The target is chorismate mutase from Maribellus sediminis.

Target sequence: MMNLKNPNQCNSLEELRVEIDKIDHQIIRLFAERLKYVEAVVGFKNDEEGVIAAERKDFVIRQRGEWAQESGLDPITIKQMYTVLINRNIQHELELLNNKIKQTGTESK

Starting nanobody, numbered sequentially along the chain: QVQLQESGGGLVQAGGSLRLSCAASGSIASVTLRTWYRQAPGKQREWVATMASDGFTVYASSVEGRFTLSRDNAKNTVYLQMNSLKPEDTAVYYCNLRQDGVRYWGQGTQVTVSS

The predicted pose of the binder on its target:
């Protein structure tokens, strides 16, 4: 549980920045936790088509924009952030998939 | 049903460039992915780059920034532009195409980068 001082109770720019830093630290920890699940998903994927799930990617980005709007955030900003994140995740998953194939044998031509 | 023909390989000095082509023929209906793999002597085949049907491209970290995918839909051809080549890029490069859940492979083209 995060202990935050209300913005109305901060008496300086420095005090606000301390609270923002606490929030950002938790956001980074959650992204790291999320990454563990992204890596685990590779265990259920057999090839590059499973990793590059274009329809799933489009759905997730759209949904995160909807969640942003519901929370009073700019949907465009959040969609862009998730686009960057998901594209890097796809690269990471394809590299992990390549390692998985090496460990379980090579596909024939 | 689908045949793939790679071309554009050859010998080039380090720092040089090559452009590989992968031309597809036969029963082309709806291609979902176009992928390049490479295999160096004595090593396992490794993923290099993939292009999805919507134009999304993704590259292995070892080639990112140096290699670029593009396509010419009229010719059913995908290109791999390889810049700033290194001896470590020496390999047989294979084109792979995914359509209707089926993978199709080309015969490969040799790329040799001399120091």
């Amino acid at each position: 549980m995060m202990n935050l001082k209300n913005p109305n109770q901060c008496n300086s720019l420095e005090e606000l920045r301390v609270e923002i830093d606490k929030i950002d630290h938790q956001i980074i920890r959650l992204f790291a936790e999320r990454l563990k699940y992204v890596e685990a998903v590779v265990g259920f994927k057999n090839d590059e088509e499973g990793v590059i799930a274009a329809e799933r990617k489009d759905f997730v980005i759209r949904q995160r924009g909807e969640w942003a709007q519901e929370s009073g955030l700019d949907p465009i900003t959040i969609k862009q952030m998730y686009t960057v994140l998901i594209n890097r995740n796809i690269q990471h998953e394809l590299e992990l998939l390549n390692n998985k194939i090496k460990q379980t044998g090579t596909e024939s031509k | 049903q689908v045949q793939l023909q790679e071309s554009g390989g050859g010998l080039v000095q380090a720092g040089g460039s090559l452009r590989l082509s992968c031309a597809a023929s036969g029963s082309i209906a709806s291609v979902t992915l176009r992928t390049w793999y490479r295999q160096a002597p004595g090593k396992q085949r490794e993923w290099v780059a993939t292009m999805a049907s919507d134009g999304f491209t993704v590259y292995a970290s070892s080639v990112e920034g140096r290699f670029t995918l593009s396509r010419d839909n009229a010719k059913n051809t995908v290109y791999l532009q390889m810049n700033s080549l290194k001896p470590e890029d020496t390999a047989v490069y294979y084109c792979n195409l995914r359509q209707d859940g089926v993978r199709y492979w080309g015969q490969g083209t040799q790329v040799t980068v001399s120091s």

All structures and binding outcomes here are computed predictions, not measurements.

## Mutant 1

The binder's F56, in CDR2, rests against target I52, N87 and I90, while its R103, in CDR3, forms salt bridges with target E48 and E107. What do F56M and R103K do together?

Prediction: The modelled interaction gets weaker, and no reliable pose emerges. Both mutations keep their chemical class, so side-chain shape may matter, but neither can be singled out.

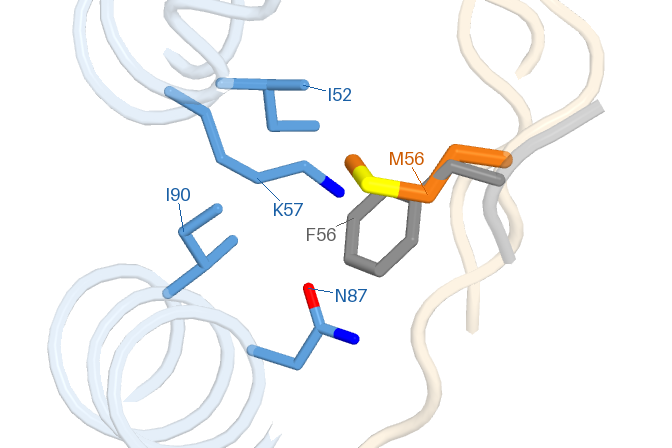
F56M near target I52, K57, N87 and I90, with the old side chain gray, the new one orange and target residues blue. In every panel, a dashed line is a polar contact in that particular model; some don't hold up in repeat predictions, and the text doesn't count them.

## Mutant 2

What if F56I alone replaces the ring lying against target I52, N87 and I90?

Prediction: Predicted affinity falls sharply, and the binder's placement becomes uncertain. In the starting design, this patch may need a broad ring that the shorter, branched isoleucine cannot replace.

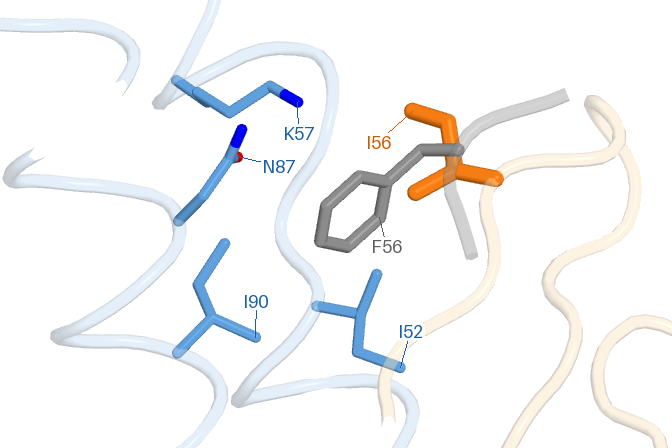
F56I beside target I52, K57, N87 and I90.

## Mutant 3

The binder's T50, in CDR2, touches target I52. How does T50I fare?

Prediction: This mutant is predicted to bind worse. There is no dependable pose to inspect, but exchanging a hydroxyl for more hydrocarbon may crowd the site.

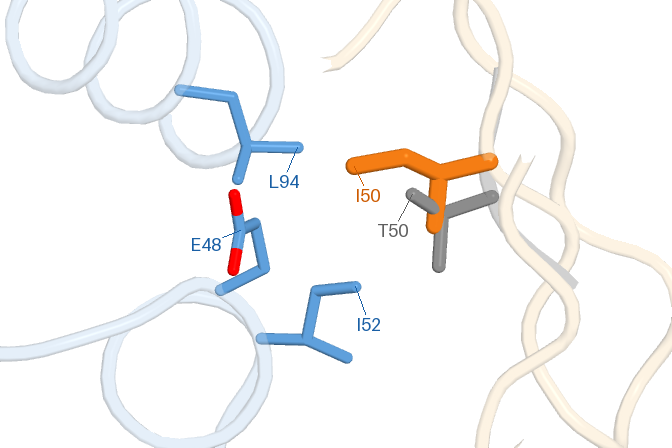
T50I among target E48, I52 and L94.

## Mutant 4

In CDR2, A52 grazes target I52, and F56 covers target I52, N87 and I90. What follows from A52V with F56G?

Prediction: Predicted binding is reduced, with no trustworthy pose. Glycine removes the ring and loosens the backbone, a plausible cause, although the pair does not separate its effect from valine's.

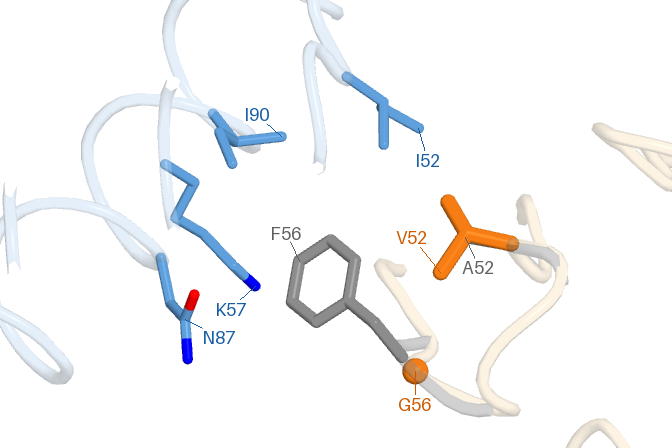
F56G and A52V laid onto the earlier design's pose, with target I52, K57, N87 and I90.

## Mutant 5

What happens when F56W enlarges the ring that meets target I52, N87 and I90?

Prediction: Predicted binding is essentially unchanged, so the starting design remains the running best. Tryptophan touches the same residues, suggesting that it does phenylalanine's job and gains little from its extra size.

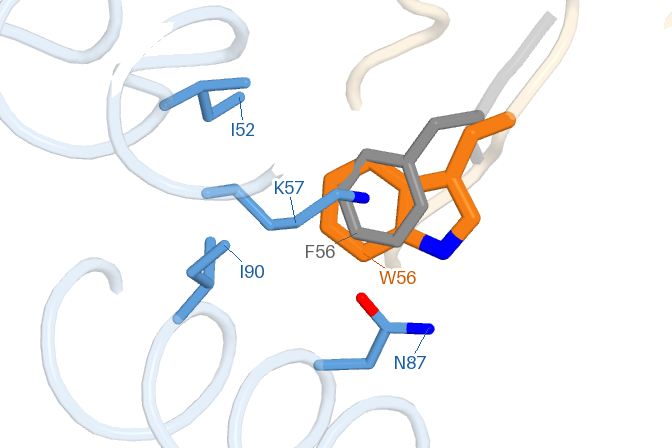
F56W beside target I52, K57, N87 and I90.

## Mutant 6

L33, in CDR1, contacts target E48, E49 and I52, while R98, in CDR3, lies against target D47 and E49 and pairs with their charges. What is the effect of L33I with R98K?

Prediction: Predicted binding is improved, and both mutations enter the running best. Binder I33 keeps target E48 and E49 but leaves I52, and binder K98 retains both salt bridges. The new shapes may suit this acidic stretch better, though neither mutation earns the credit alone.

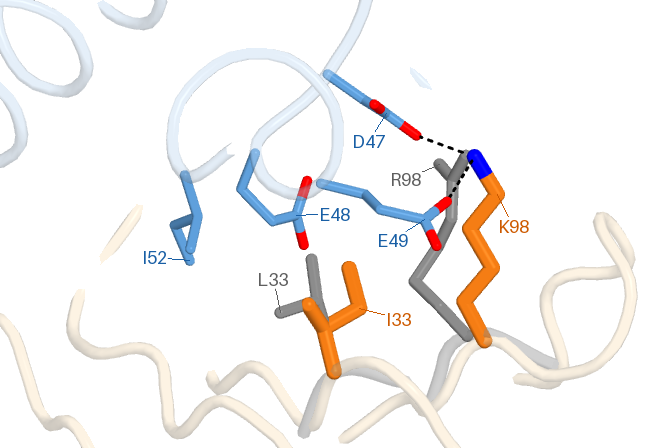
R98K and L33I with target D47, E48, E49 and I52.

## Mutant 7

N96, in CDR3, only brushes target E48. What does the bulkier N96Y do?

Prediction: Predicted affinity falls. Tyrosine reaches target E48 and I101, and the framework gains contacts with target Q91 and N98. However, target E49 loses its hydrogen bond to binder T32 and its salt bridge to K98, and binder R103 parts from target D47. These polar losses probably outweigh the added packing.

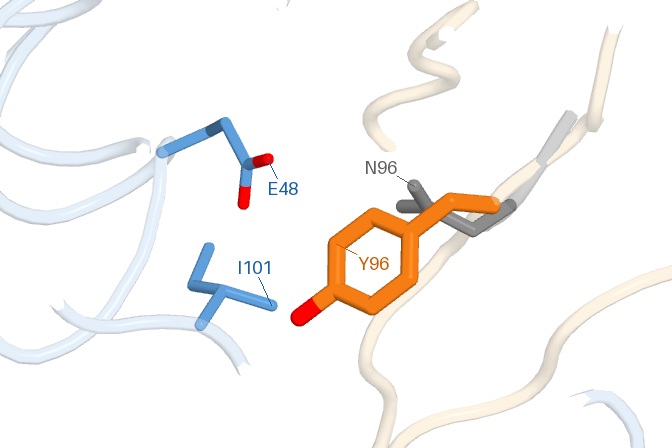
N96Y with target E48 and I101, the old binder laid onto the new pose.

## Mutant 8

Binder I33 sits against target E48 and E49, and binder F56 against target I52, N87 and I90. How does I33K with F56Q compare with the running best?

Prediction: The modelled interaction gets much weaker, and no convincing pose is found. Although lysine could complement the nearby acids, making both hydrophobic side chains polar probably costs too much packing. Either mutation could be responsible.

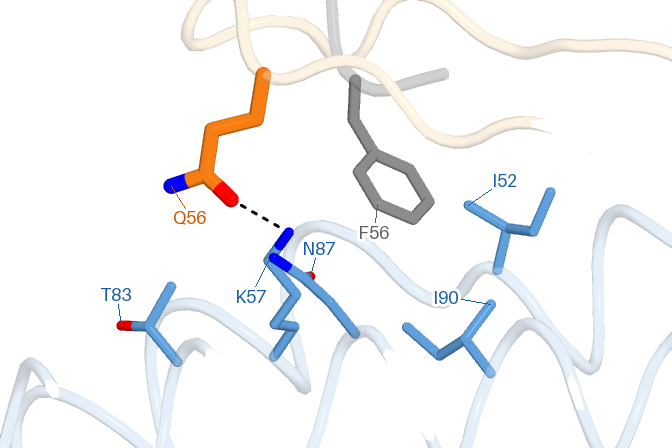
F56Q with target I52, K57, T83, N87 and I90.

## Mutant 9

What does T50Q, a longer polar side chain, do where the binder's threonine meets target I52?

Prediction: Predicted binding is greatly reduced, leaving the pose unresolved. Since both isoleucine and glutamine do worse than threonine, limited room seems a likelier explanation than polarity.

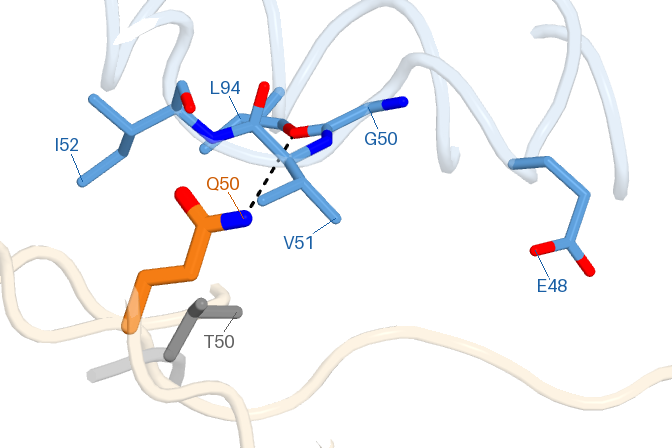
T50Q among target E48, G50, V51, I52 and L94.

## Mutant 10

In the running best, R103 forms salt bridges with target D47 and E48. What comes of R103N?

Prediction: The mutant is predicted to bind worse. Asparagine makes no lasting target contact, and binder T32 and T35 lose their hydrogen bonds to target E49 and E48, respectively. A short, neutral side chain apparently lacks the reach and charge to hold these acids.

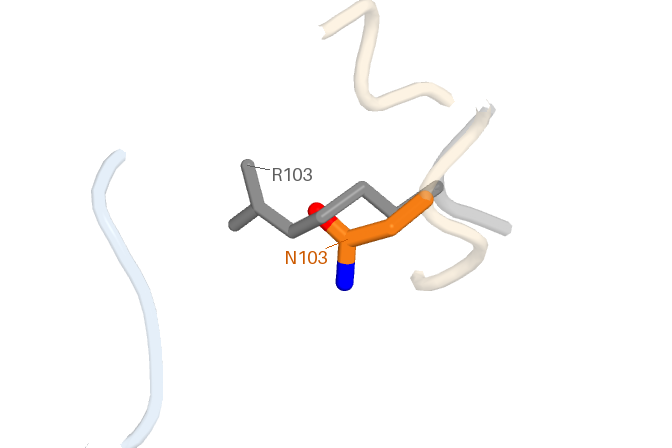
R103N, the old binder laid onto the new pose, with no target residue close enough to draw.

## Mutant 11

T57, in CDR2, has no stable contact with the target. How does T57I affect the design?

Prediction: Predicted affinity rises, and T57I is carried forward. Isoleucine makes no stable contact either, but the pose shifts. Binder I33 gains target D47, and binder Y37 and R45 engage target N98, while binder T32 and W47 lose hydrogen bonds and T35 loses packing. The effect seems indirect, and the contacts do not reveal its cause.

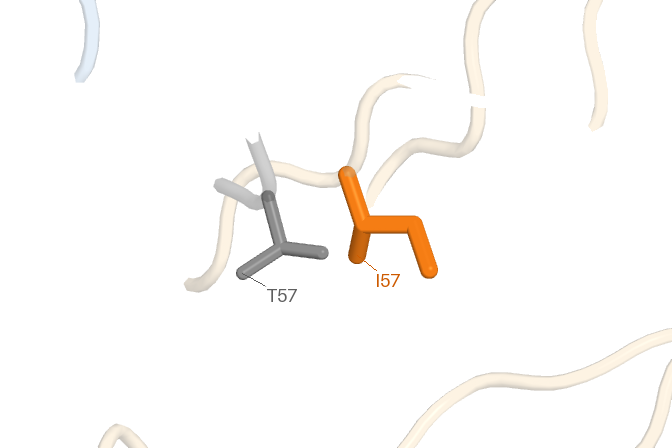
T57I, with no target residue close enough to draw.

## Mutant 12

Binder F56 now rests on target I52 alone. What does F56I do in this setting?

Prediction: The modelled interaction gets stronger, and F56I joins the running best. Isoleucine only skims target I52 and A54, so its contacts do not explain the gain. The same mutation is very costly in the starting design; the ring may have become dispensable once it no longer met target N87 and I90.

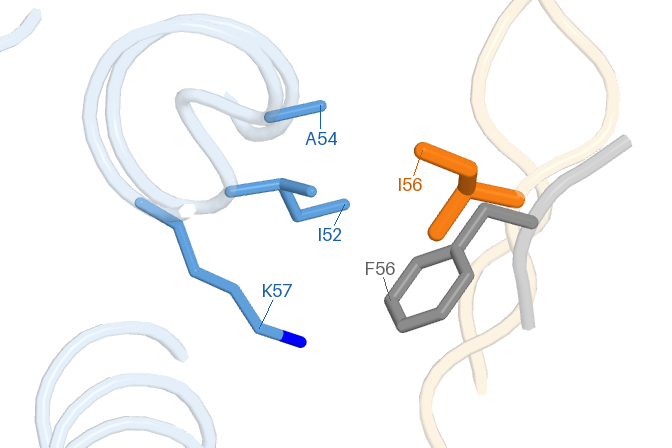
F56I near target I52, A54 and K57.

## Mutant 13

Y59, in CDR2, hydrogen-bonds through its backbone to target Q91. What is the result of Y59R?

Prediction: Predicted affinity falls steeply. The backbone bond survives and binder V58 gains contact with target Q91, but binder R45 loses its hydrogen bonds to target N98. The tyrosine side chain may help orient the wider binding face.

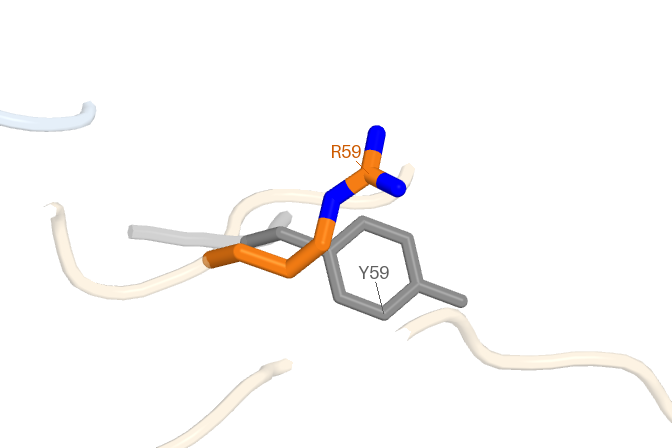
Y59R, with no target residue near enough to show.

## Mutant 14

Binder R103 now forms a salt bridge with target E48 and leans on target I101. How does R103G fare?

Prediction: This design is predicted to bind far worse. Glycine merely grazes target T106 and S108, and binder K98 switches its salt bridge from target D47 to E48. The lysine apparently cannot cover both acids without the arginine.

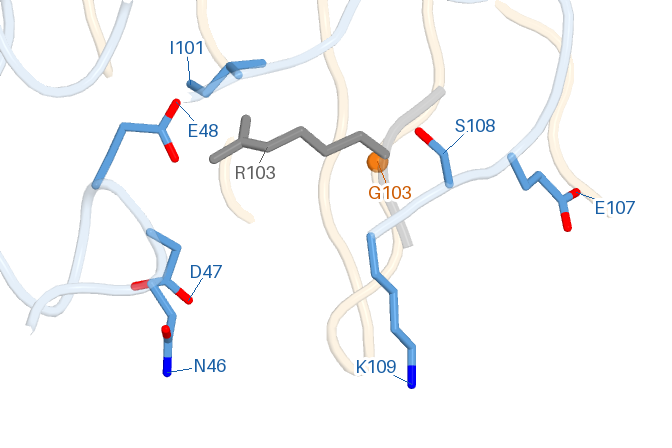
R103G with target residues including D47, E48, I101 and S108.

## Mutant 15

Binder A52 lightly touches target E49 and I52. What does A52V do on its own?

Prediction: Predicted binding is improved, making this the running best. Valine nestles against target E48, E49 and I52, probably filling space that alanine leaves open. Binder Y94 also gains target Q103, and binder D54 no longer sits close to the like charge of target E49, which may ease repulsion.

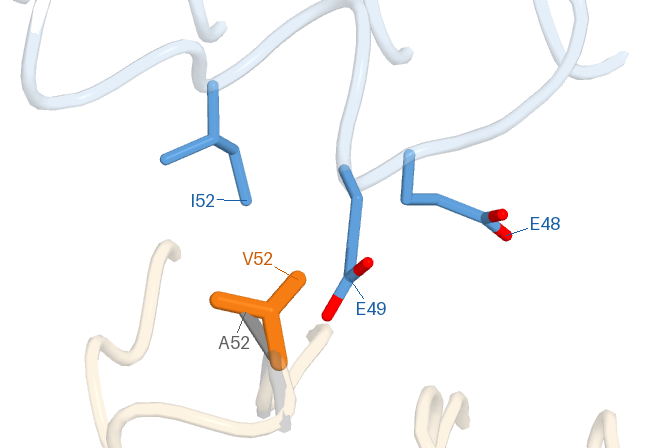
A52V with target E48, E49 and I52.

## Mutant 16

V102, in CDR3, makes no persistent target contact. What follows from V102I?

Prediction: Predicted affinity stays about level, and the mutation is not kept. Isoleucine does not engage the target either, so its extra carbon presumably has nothing to fill.

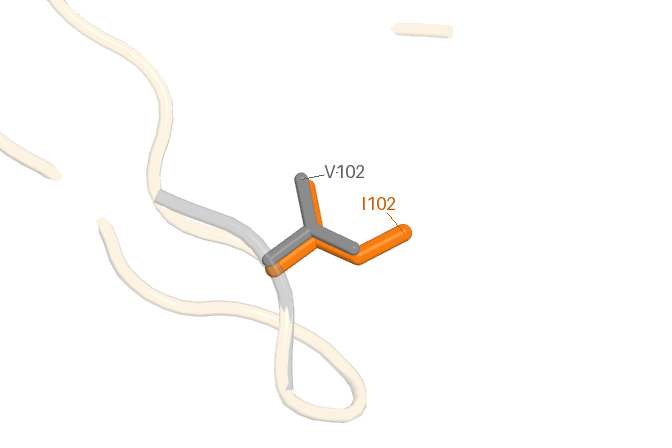
V102I, with no target residue near enough to show.

## Mutant 17

The backbone of binder Y59 bonds to target Q91, while binder R103 pairs with target E48 and touches I101. What do Y59F and R103T do together?

Prediction: The modelled interaction gets far weaker, with no reliable pose. Losing arginine is a likely cause, given the asparagine and glycine results there, but removing the tyrosine hydroxyl may contribute.

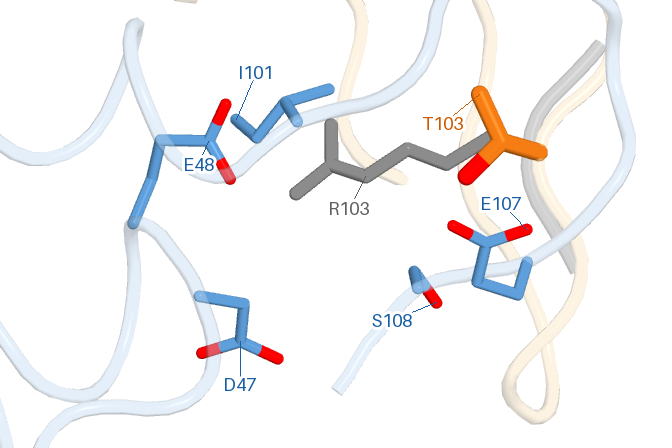
R103T laid onto the earlier design's pose, with target D47, E48, I101, E107 and S108.

## Mutant 18

T35, in CDR1, hydrogen-bonds to target E48. What happens with T35P?

Prediction: Predicted binding is sharply reduced, and the binder cannot be placed with confidence. Proline lacks the hydroxyl and the backbone amide hydrogen, so it may both break that bond and distort the strand.

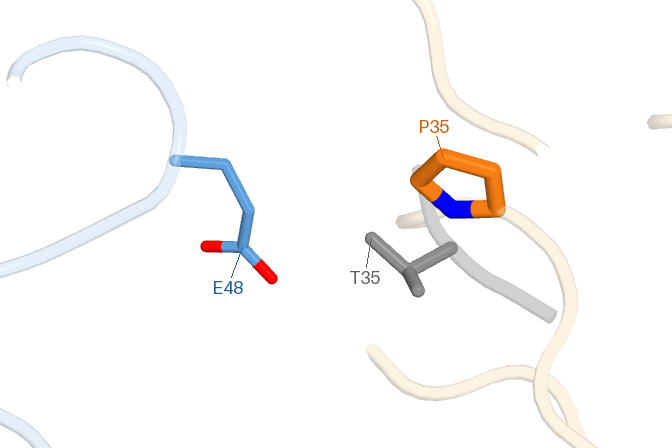
T35P laid onto the earlier design's pose, with target E48.

## Mutant 19

G101, in CDR3, just brushes target S108. How does G101S compare with the running best?

Prediction: Predicted binding is practically unchanged, and glycine stays. Serine finds no consistent partner, suggesting that this position contributes little to the interface.

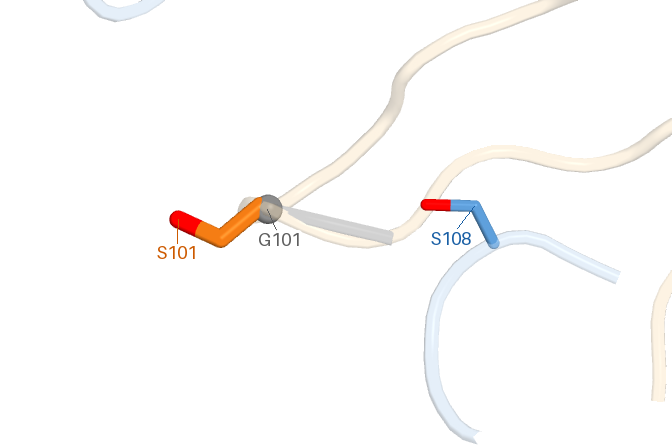
G101S near target S108.

## What this target wants

The overall best design carries L33I, A52V, F56I, T57I and R98K. It is predicted to bind far better than the start, and its interface is modelled with confidence.

Final sequence: QVQLQESGGGLVQAGGSLRLSCAASGSIASVTIRTWYRQAPGKQREWVATMVSDGIIVYASSVEGRFTLSRDNAKNTVYLQMNSLKPEDTAVYYCNLKQDGVRYWGQGTQVTVSS

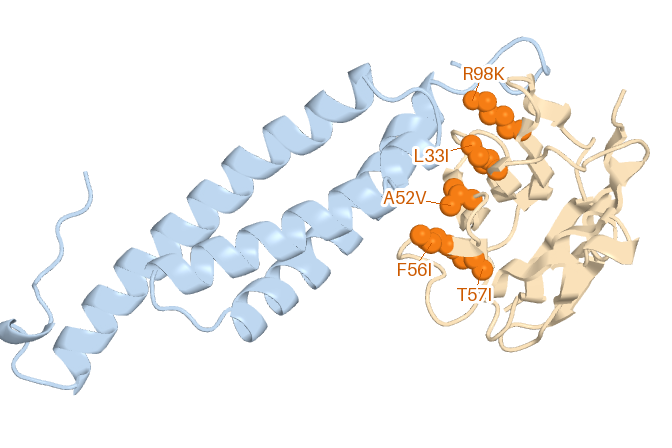
The final complex, with the target pale blue, the binder pale orange and side chains that differ from the start as orange spheres.

The predictions favor positive charges and hydrogen-bond donors around the target's acidic D47, E48 and E49. Binder K98 pairs with target D47, and binder R103 with target E48. Binder T35 and Y37 also hydrogen-bond to target E48, and binder S53 to target E49.

They also favor compact, branched hydrophobic side chains: binder I33 and V52 along that acidic stretch, and binder V52, I56 and V58 around target I52. Isoleucine at binder position 57 appears to help indirectly. Position 56 depends on context, preferring an aromatic ring at the start and isoleucine after the pose shifts.

The framework supplies much of the rest. Its W47 lies along target Q91, L94, E95 and N98, its E64 pairs with target R88, and its R45 and W105 hold the target segment from N98 to Q103.

In the binder, the predictions argue against replacing R103, enlarging T50, or placing tyrosine at 96, arginine at 59 or proline at 35.